The target was the addiction module toxin RelE from Gammaproteobacteria, possibly a single domain of it. Its site lay where an N-terminal strand and the residues following it met the C-terminal helix, on a surface that mixed hydrophobic and charged side chains.

Target sequence: MQALVPIGTFEAKARKLLGADGFDNMLDHLARAPKSGRIIKGTGGLRKVRIARPGQGKSGGTRVIYYYHNEDKPILLLLIYAKADRENLTDAQRAQLKKHVDAIIDEFG

The binder was a nanobody, numbered here sequentially along its chain.

Starting sequence: EVQLVESGGGVVQPGGSLRLSCVASRIDIKRSAMAWYRQTPGNQRDWLATIIGERITFYADSVKGRFTVSRDNAKNTVYLQMNSLRPEDTALYYCRDEMRNYWGQGTLVTVSS

The predicted pose of the binder on its target:
């Protein structure tokens, strides 16, 4: 079974935004459908998926940035943010994330 | 059974240093993401540092520059070197295998005059 690995402060931010149950549901969703997020153009495969916040009305969406390489590597959970706080990553942010992801995937062999 | 066992906690004065160890049994942590967390009473566990493979490390801002995570794969062990300790660092310290979601039972660090 493929592991999901939170990077840096991802888990703390995700638990704050989604709550404990929402965090678990997000992990289950990504484990079952790792290709469900859209590939972000120009990133070499970073994906973005929308995750609703439990108990929130129509204002409560989040975005999760993650990386899925293949079934033999862990899914890397990179960034989560509320929709209201950010529209899109900049080109510089995307390049930096991809660079970290490539190094991390190489460490998993 | 799989175990992560932390050790190296104790009582230390402000400004002091401690080195924590986390020894894994029944699993090989060589290619895993290993992390350190700490917890004070009534609070959630706070992430401190992660090591992935041999050399990729990440730190929480609160400990960056003071704490260093490292590993010795031959000993199946992860370390947390803690320098310039402050009373606010008093907590129960846990290691975790992030890929397999195993936790240790914790080692207590007390920083007091």
């Amino acid at each position: 079974m493929q592991a999901l690995v939170p990077i840096g402060t991802f888990e703390a931010k995700a638990r704050k935004l989604l709550g404990a149950d929402g965090f678990d549901n997000m992990l289950d969703h990504l484990a079952r459908a790792p290709k469900s997020g859209r590939i972000i153009k120009g990133t070499g495969g970073l994906r973005k998926v929308r995750i609703a916040r439990p108990g929130q009305g129509k204002s409560g969406g989040t975005r999760v940035i993650y990386y899925y390489h293949n079934e033999d590597k862990p899914i890397l959970l990179l960034l989560i943010y509320a929709k209201a706080d950010r529209e899109n990553l900049t080109d510089a942010q995307r390049a930096q994330l991809k660079k970290h992801v490539d190094a991390i995937i190489d460490e998993f062999g | 059974e799989v175990q992560l066992v932390e050790s190296g906690g104790g009582v230390v004065q402000p400004g002091g240093s401690l080195r924590l160890s986390c020894v894994a049994s029944r699993i090989d942590i060589k290619r895993s993401a290993m992390a350190w967390y700490r917890q004070t009473p009534g609070n959630q566990r706070d992430w401190l540092a992660t090591i992935i493979g041999e050399r990729i490390t990440f730190y929480a801002d609160s400990v960056k520059g003071r704490f260093t995570v490292s590993r010795d794969n031959a000993k199946n062990t992860v370390y947390l070197q803690m320098n310039s300790l402050r009373p606010e660092d008093t907590a129960l310290y846990y290691c975790r295998d992030e890929m397999r979601n195993y936790w240790g039972q914790g080692t207590l660090v007390t920083v007091s005059s």

All structures and outcomes came from computation, so every statement about binding is a prediction and none is a measurement. Each trial mutated the parent sequence, meaning the best design up to that point, and was compared with it.

In the starting model, the binder's CDR2 lay against the target's C-terminal helix, and framework residue Trp47 covered target Gly8 and Thr9. CDR3 reached the N-terminal strand and target Glu11.

The first trial combined Glu54 to Ser in CDR2 with Met99 to Ile in CDR3, and was predicted to impair binding. Glu54 had hydrogen-bonded to target Glu107 through a backbone contact, while Met99 had nestled among target Ala3, Val5, Pro74 and Phe108. The variant could not be placed reliably. A short, branched isoleucine may have fitted that hydrophobic patch poorly, but the two mutations were not separated.

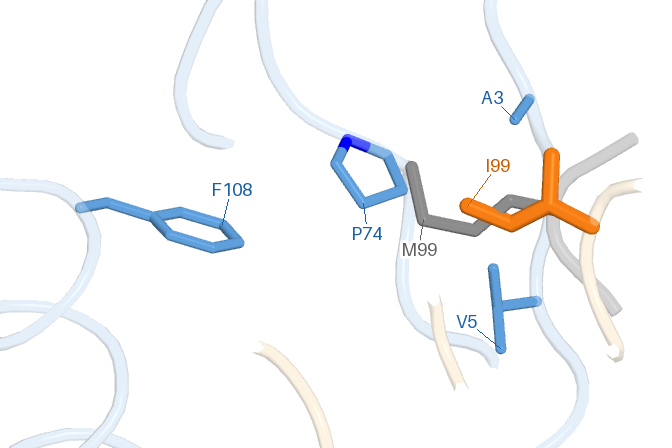
Met99 to Ile near target Ala3, Val5, Pro74 and Phe108, with the old side chain gray, the new one orange and target residues blue. The close-ups each come from a single predicted structure, whose polar contacts are dashed; the text goes by what most predictions agree on, which may be fewer bonds.

Phe58 to Tyr, in CDR2, left predicted binding about the same. Phenylalanine had rested against target Ile7 and Ile104. Tyrosine kept Ile7, exchanged Ile104 for Gly8 and His100, and hydrogen-bonded to the histidine. Binder Arg55 also gained a salt bridge to target Glu107. These gains may only have offset the lost hydrophobic contact, and the parent sequence stayed.

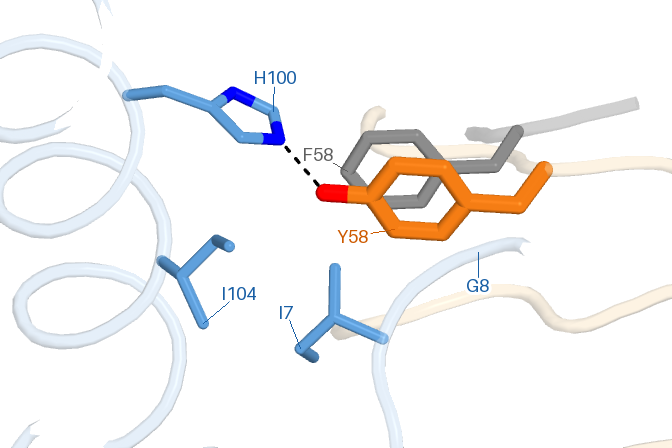
Phe58 to Tyr with target Ile7, Gly8, His100 and Ile104.

Arg31 to Leu in CDR1, together with Arg55 to Tyr in CDR2, came out behind in the prediction. Both arginines had grazed target Glu107, and Arg31 had also brushed target Phe108 and Gly109. The variant had no dependable binding mode. Removing two positive charges beside the acidic end of the helix may have mattered more than such light contacts suggested.

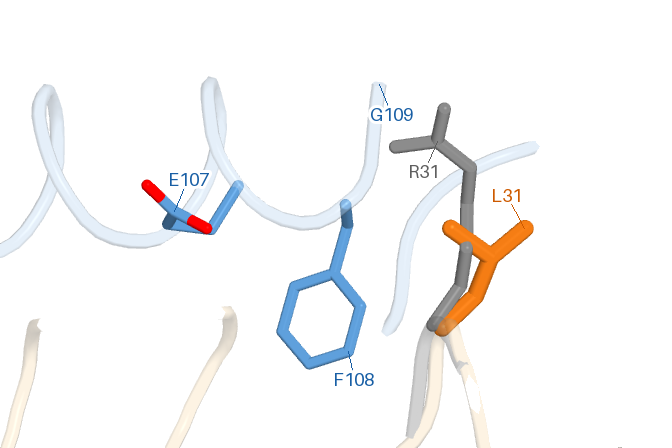
Arg31 to Leu, laid onto the earlier pose, near target Glu107, Phe108 and Gly109.

Ile52 to Val with Gly53 to Ser, both in CDR2, made no clear difference to the prediction. The shorter valine withdrew from target Ile104 and Phe108 and only skimmed Ile7, while serine settled against target Glu107, which glycine had hardly reached. Binder Arg55 paired with target Asp106 and binder Ile56 reached target Phe108, but the Glu54 hydrogen bond and some packing by Trp47 and Met99 disappeared. The trade appeared even, and neither mutation was kept.

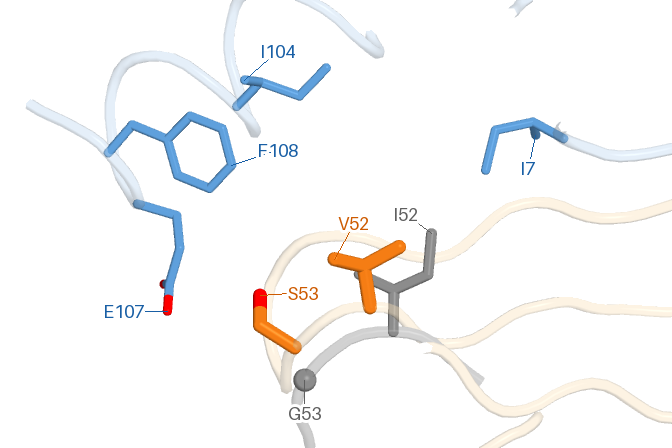
Ile52 to Val and Gly53 to Ser with target Ile7, Ile104, Glu107 and Phe108.

Ala33 to Trp in CDR1 and Ile56 to Lys in CDR2 were together predicted to be very harmful. Alanine had sat just within reach of target Val5 and Phe108, and isoleucine had lain along target Ala103, Ile104 and Glu107. No credible complex emerged. Tryptophan may have been too bulky for its space, or lysine may have put a charge against nonpolar surface.

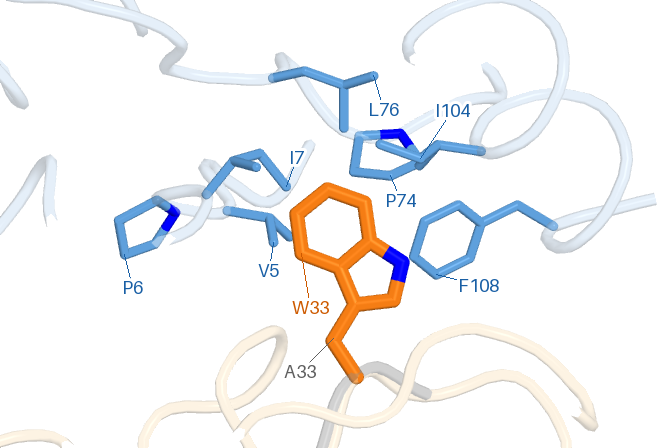
Ala33 to Trp, laid onto the earlier pose, amid target Val5, Pro6, Ile7, Pro74, Ile104 and Phe108.

Ile56 to Val was predicted to improve binding greatly. Valine retained target Ala103 and Glu107 but no longer reached Ile104. Next to it, binder Arg55 now leaned on target Glu107 and formed a salt bridge with it. The smaller hydrophobic residue may have let the loop settle differently, although similar bridges had appeared earlier without benefit, so the contacts did not fully explain the gain. This variant became the parent sequence.

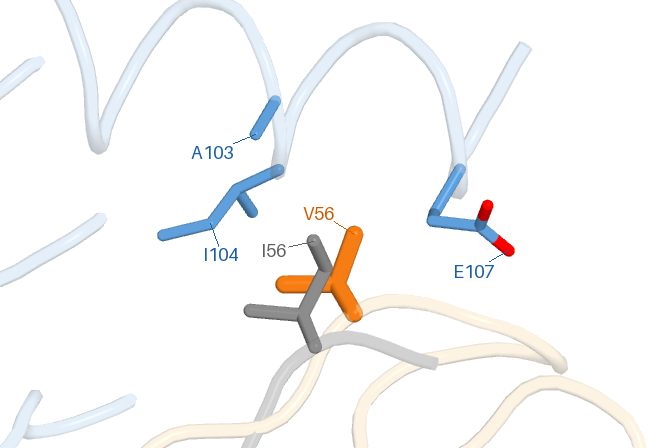
Ile56 to Val with target Ala103, Ile104 and Glu107.

With Met99 to Leu, the design fell far behind in the prediction. Methionine had been touching target Ala3, Val5, Pro74 and Phe108, and with leucine the binder's position became uncertain. Because both residues are hydrophobic and similar in size, the result suggested that this patch needed the reach and flexibility of an unbranched chain.

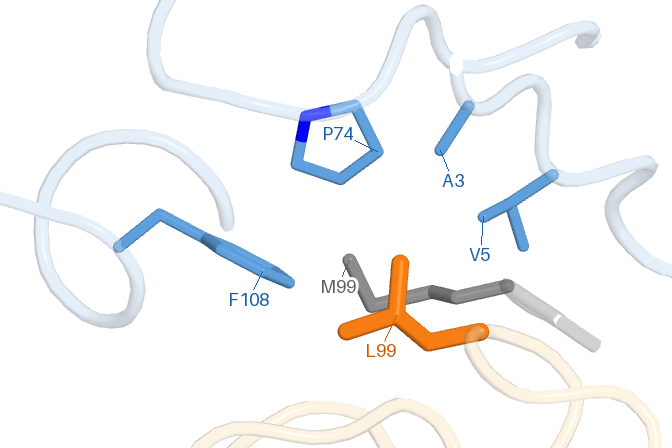
Met99 to Leu with target Ala3, Val5, Pro74 and Phe108.

Pairing Phe58 to Ile with Met99 to Val was predicted to impair binding severely. In this parent sequence, the ring of Phe58 had met target His100 and Ile104, while Met99 had occupied its usual patch. The variant found no trustworthy placement. Both replacements were smaller and branched close to the backbone, so either could have left a gap.

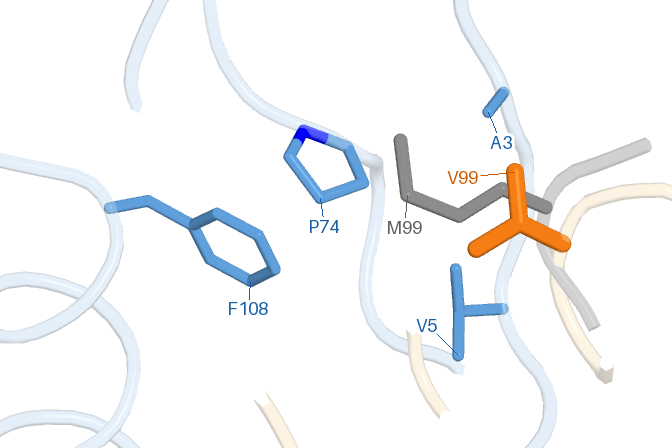
Met99 to Val with target Ala3, Val5, Pro74 and Phe108.

In CDR3, Arg96 to Lys with Glu98 to Ala was predicted to be harmful. Arg96 had formed a salt bridge with target Glu11, which lysine scarcely reached. Alanine removed the like charge that Glu98 had held near Glu11, but offered only a faint contact with target Leu4. Binder Tyr37 gained a hydrogen bond to Glu11. That bond and any relief of repulsion apparently fell short of replacing what the arginine had provided.

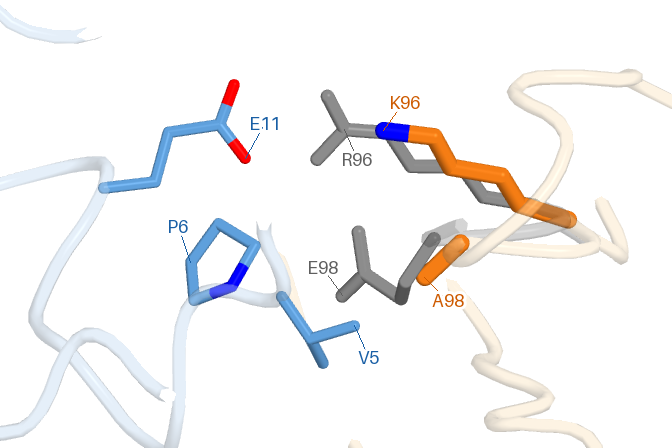
Arg96 to Lys and Glu98 to Ala with target Val5, Pro6 and Glu11.

Arg31 to Trp came out behind the parent sequence in the prediction. The residue stayed peripheral, exchanging a light touch on target Phe108 for one on Glu107. Larger shifts occurred elsewhere: binder Ile52 and Phe58 left target Ile104 for Leu76 and Leu78, respectively, and binder Met99 lost target Phe108. Replacing the charge with a bulky ring seemed to draw the binder away from the helix.

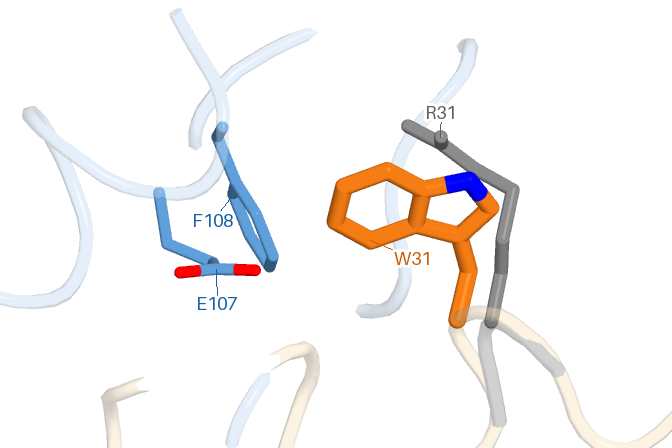
Arg31 to Trp near target Glu107 and Phe108.

For Arg96 to Gly, the predicted harm was large. Glycine had no side chain to maintain the salt bridge with target Glu11, and the modeled complex was unreliable. Binder Glu98 also remained, now without a neighboring positive charge to offset it. Added backbone flexibility at the base of CDR3 could have contributed as well.

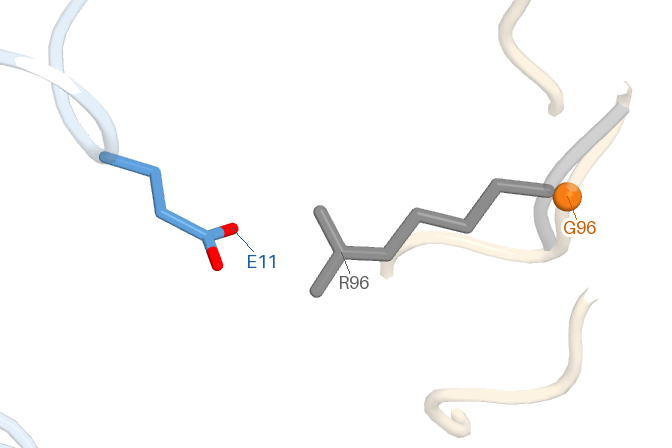
Arg96 to Gly, laid onto the earlier pose, near target Glu11.

Glu98 to Tyr was predicted to be helpful. An acid close to target Glu11 gave way to a ring that lay over target Val5 and Pro6. Binder Tyr37 pressed against Glu11 and hydrogen-bonded to it, and binder Ala33 closed on target Phe108. Binder Arg55 and Val56 lost some packing on the helix. The likely benefit was removing repulsion while covering the nonpolar strand, and Tyr98 was carried forward.

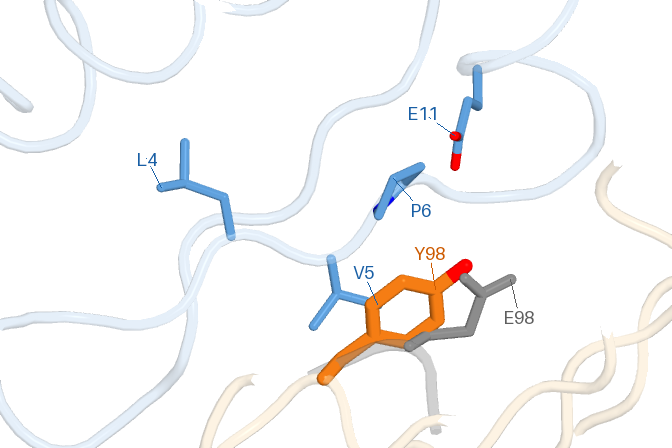
Glu98 to Tyr with target Leu4, Val5, Pro6 and Glu11.

Val56 to Ile with Phe58 to Tyr came out ahead in the prediction. Valine had by now kept only target Glu107, and the restored isoleucine spanned Ala103, Ile104 and Glu107 again. Tyrosine gave up target Ile104 but kept Ile7, added Gly8 and His100, and hydrogen-bonded to His100. Binder Gln44 gained a hydrogen bond to target Arg15, while binder Arg55 lost a backbone hydrogen bond to target Glu107.

Both mutations entered the parent sequence. Neither could take the credit alone, but since Ile56 with Tyr58 had brought no gain earlier, their value appeared to depend on having Tyr98.

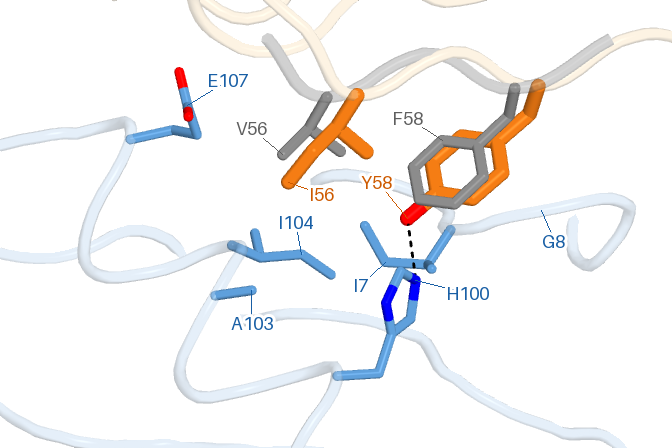
Val56 to Ile and Phe58 to Tyr with target Ile7, Gly8, His100, Ala103, Ile104 and Glu107.

Gly53 to Pro was predicted to impair binding sharply. Glycine had made only a glancing contact with target Glu107, yet the proline variant had no convincing bound arrangement. Since serine had been tolerated in an earlier pair, glycine itself was probably not essential. Proline's rigid ring may instead have distorted the CDR2 turn.

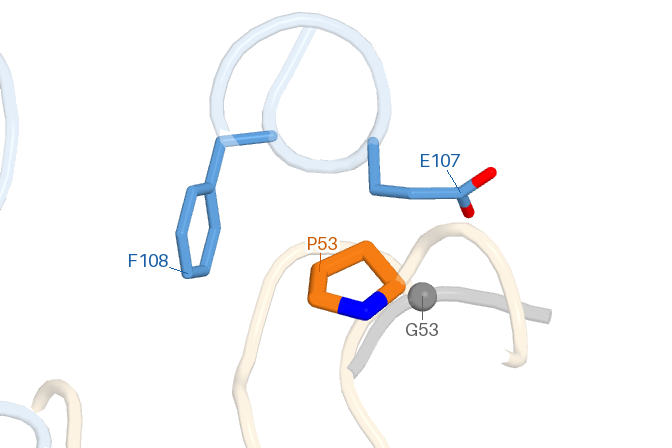
Gly53 to Pro, laid onto the earlier pose, near target Glu107 and Phe108.

Ile56 to Ser and Met99 to Val put the design far behind in the prediction. Serine lost target Ala103 and merely brushed Ile104 and Glu107. Valine fell short of target Pro74 and Phe108, which methionine had contacted, and only skimmed Ala3. The hydrogen bond from binder Gln44 to target Arg15 also vanished. Shortening both side chains probably loosened the hydrophobic contact on either side of the site.

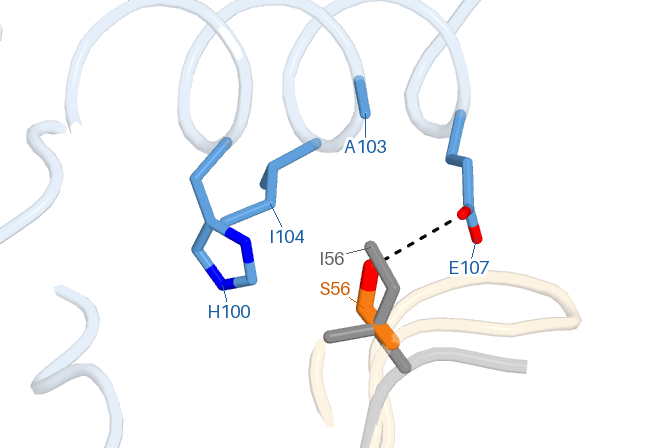
Ile56 to Ser with target His100, Ala103, Ile104 and Glu107.

Arg55 to Leu was predicted to be harmless, with no clear gain either. Arginine had been only marginally in contact with target Glu107, and leucine made no lasting contact with the target. The charge at this position therefore seemed dispensable in this background. The parent sequence retained Arg55.

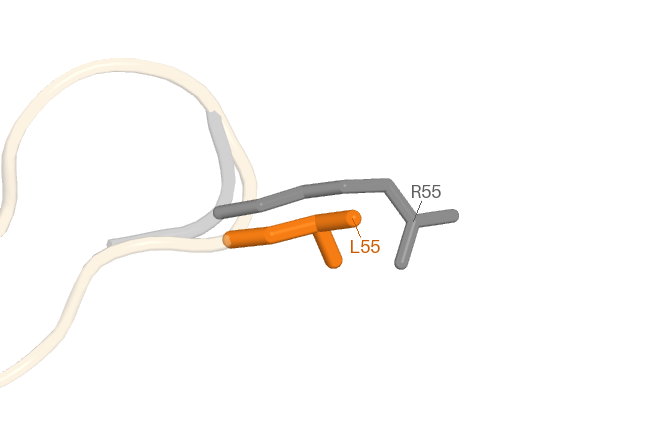
Arg55 to Leu, with no target residue close enough to be drawn.

Arg31 to Gln with Gly53 to Lys was predicted to do substantial harm. Arginine had skirted target Asp106 through Gly109, whereas glutamine grazed only Phe108. Lysine reached much further than glycine, lying against target Glu107 and Phe108 and hydrogen-bonding to the Glu107 backbone. Binder Arg55 gained a salt bridge to Glu107, but binder Ala33 lost its packing against Phe108. The added contacts did not explain the decline, which may have reflected crowding or the loss of Arg31.

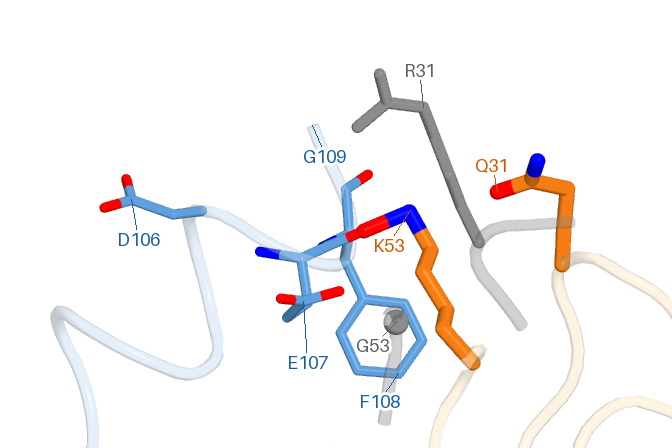
Arg31 to Gln and Gly53 to Lys with target Asp106, Glu107, Phe108 and Gly109.

Tyr58 to Gln with Tyr98 to Ile came out far behind in the prediction. Glutamine kept target Ile7 and the hydrogen bond to His100, and added one to the Gly8 backbone, but lost the ring's packing against Gly8 and His100. Isoleucine held target Val5 without reaching Pro6. Binder Arg55 and Arg96 gained salt bridges to target Glu107 and Glu11, respectively, while Gln44 lost its hydrogen bond. Polar contacts apparently could not replace broad aromatic surfaces.

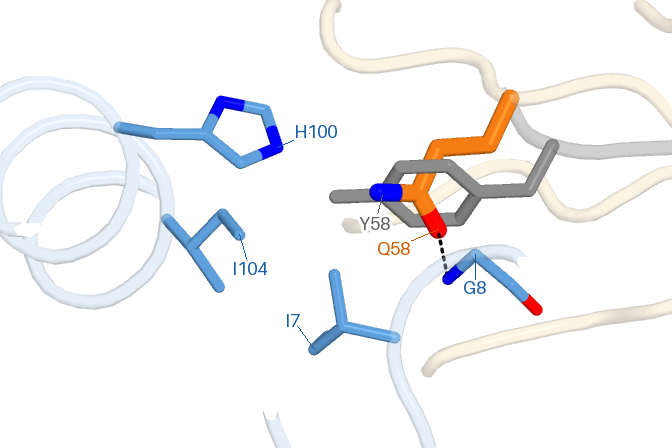
Tyr58 to Gln with target Ile7, Gly8, His100 and Ile104.

Tyr58 to Phe combined with Met99 to Val was predicted to impair binding greatly. Phenylalanine still met target Ile7 and His100 but lost Gly8 and the hydrogen bond. Valine again left target Pro74 and Phe108 for a slight touch on Ala3. Binder Ala33 lost target Phe108 and binder Tyr37 lost target Glu11, although Arg96 bridged to Glu11 and Arg55 gained a backbone hydrogen bond to target Glu107. Earlier results made position 99 the likelier cause, without isolating it.

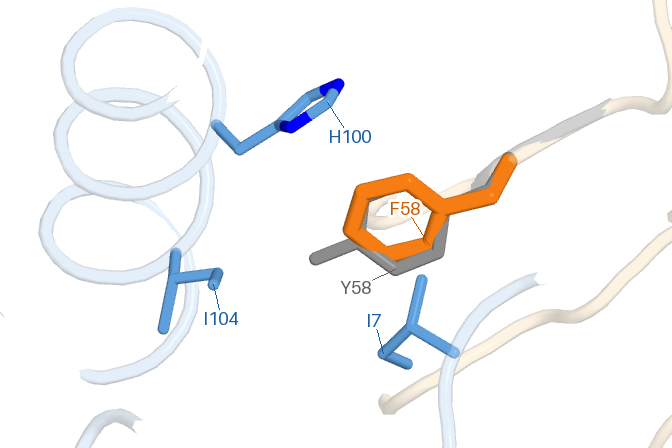
Tyr58 to Phe, with the old binder laid onto the new pose, near target Ile7, His100 and Ile104.

The best design overall came from the trial that combined Val56 to Ile with Phe58 to Tyr. It had a confidently modeled interface and was predicted to bind far better than the start. With position 56 back at isoleucine, its only net mutations were Phe58 to Tyr and Glu98 to Tyr.

Final sequence: EVQLVESGGGVVQPGGSLRLSCVASRIDIKRSAMAWYRQTPGNQRDWLATIIGERITYYADSVKGRFTVSRDNAKNTVYLQMNSLRPEDTALYYCRDYMRNYWGQGTLVTVSS

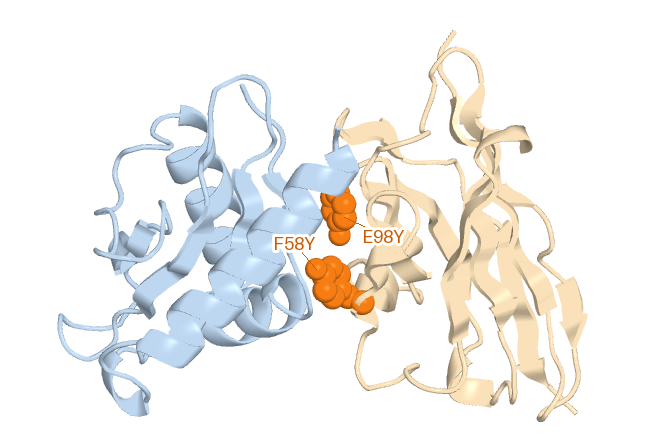
The final complex, with the target pale blue, the binder pale orange and the side chains that differ from the start as orange spheres.

The predictions favored a binder that covered the target's nonpolar surface with well-fitted side chains. In CDR3, this meant tyrosine at 98 over target Val5 and Pro6, and methionine at 99 against target Pro74 and Phe108. In CDR2, it meant Ile52 against target Ile104 and Phe108, isoleucine or valine at 56 depending on its surroundings, and an aromatic residue at 58, where tyrosine could hydrogen-bond to target His100. A small Ala33 sat against target Val5 and Phe108, and Trp47 covered target Gly8 and Thr9. Binder Tyr37, Gln44 and Glu54 supplied hydrogen bonds to target Glu11, Arg15 and Glu107, respectively.

The predictions also favored keeping Arg31 and Arg96, although neither made a firm contact in the final model, while position 55 tolerated leucine. They weighed against branched replacements for Met99, proline at 53 and an acid beside target Glu11. With less certainty, because these came in pairs, they disfavored bulk at 33, lysine at 53, polar residues at 56 and the loss of the rings at 58 and 98. Extra salt bridges alone were a poor guide to predicted improvement.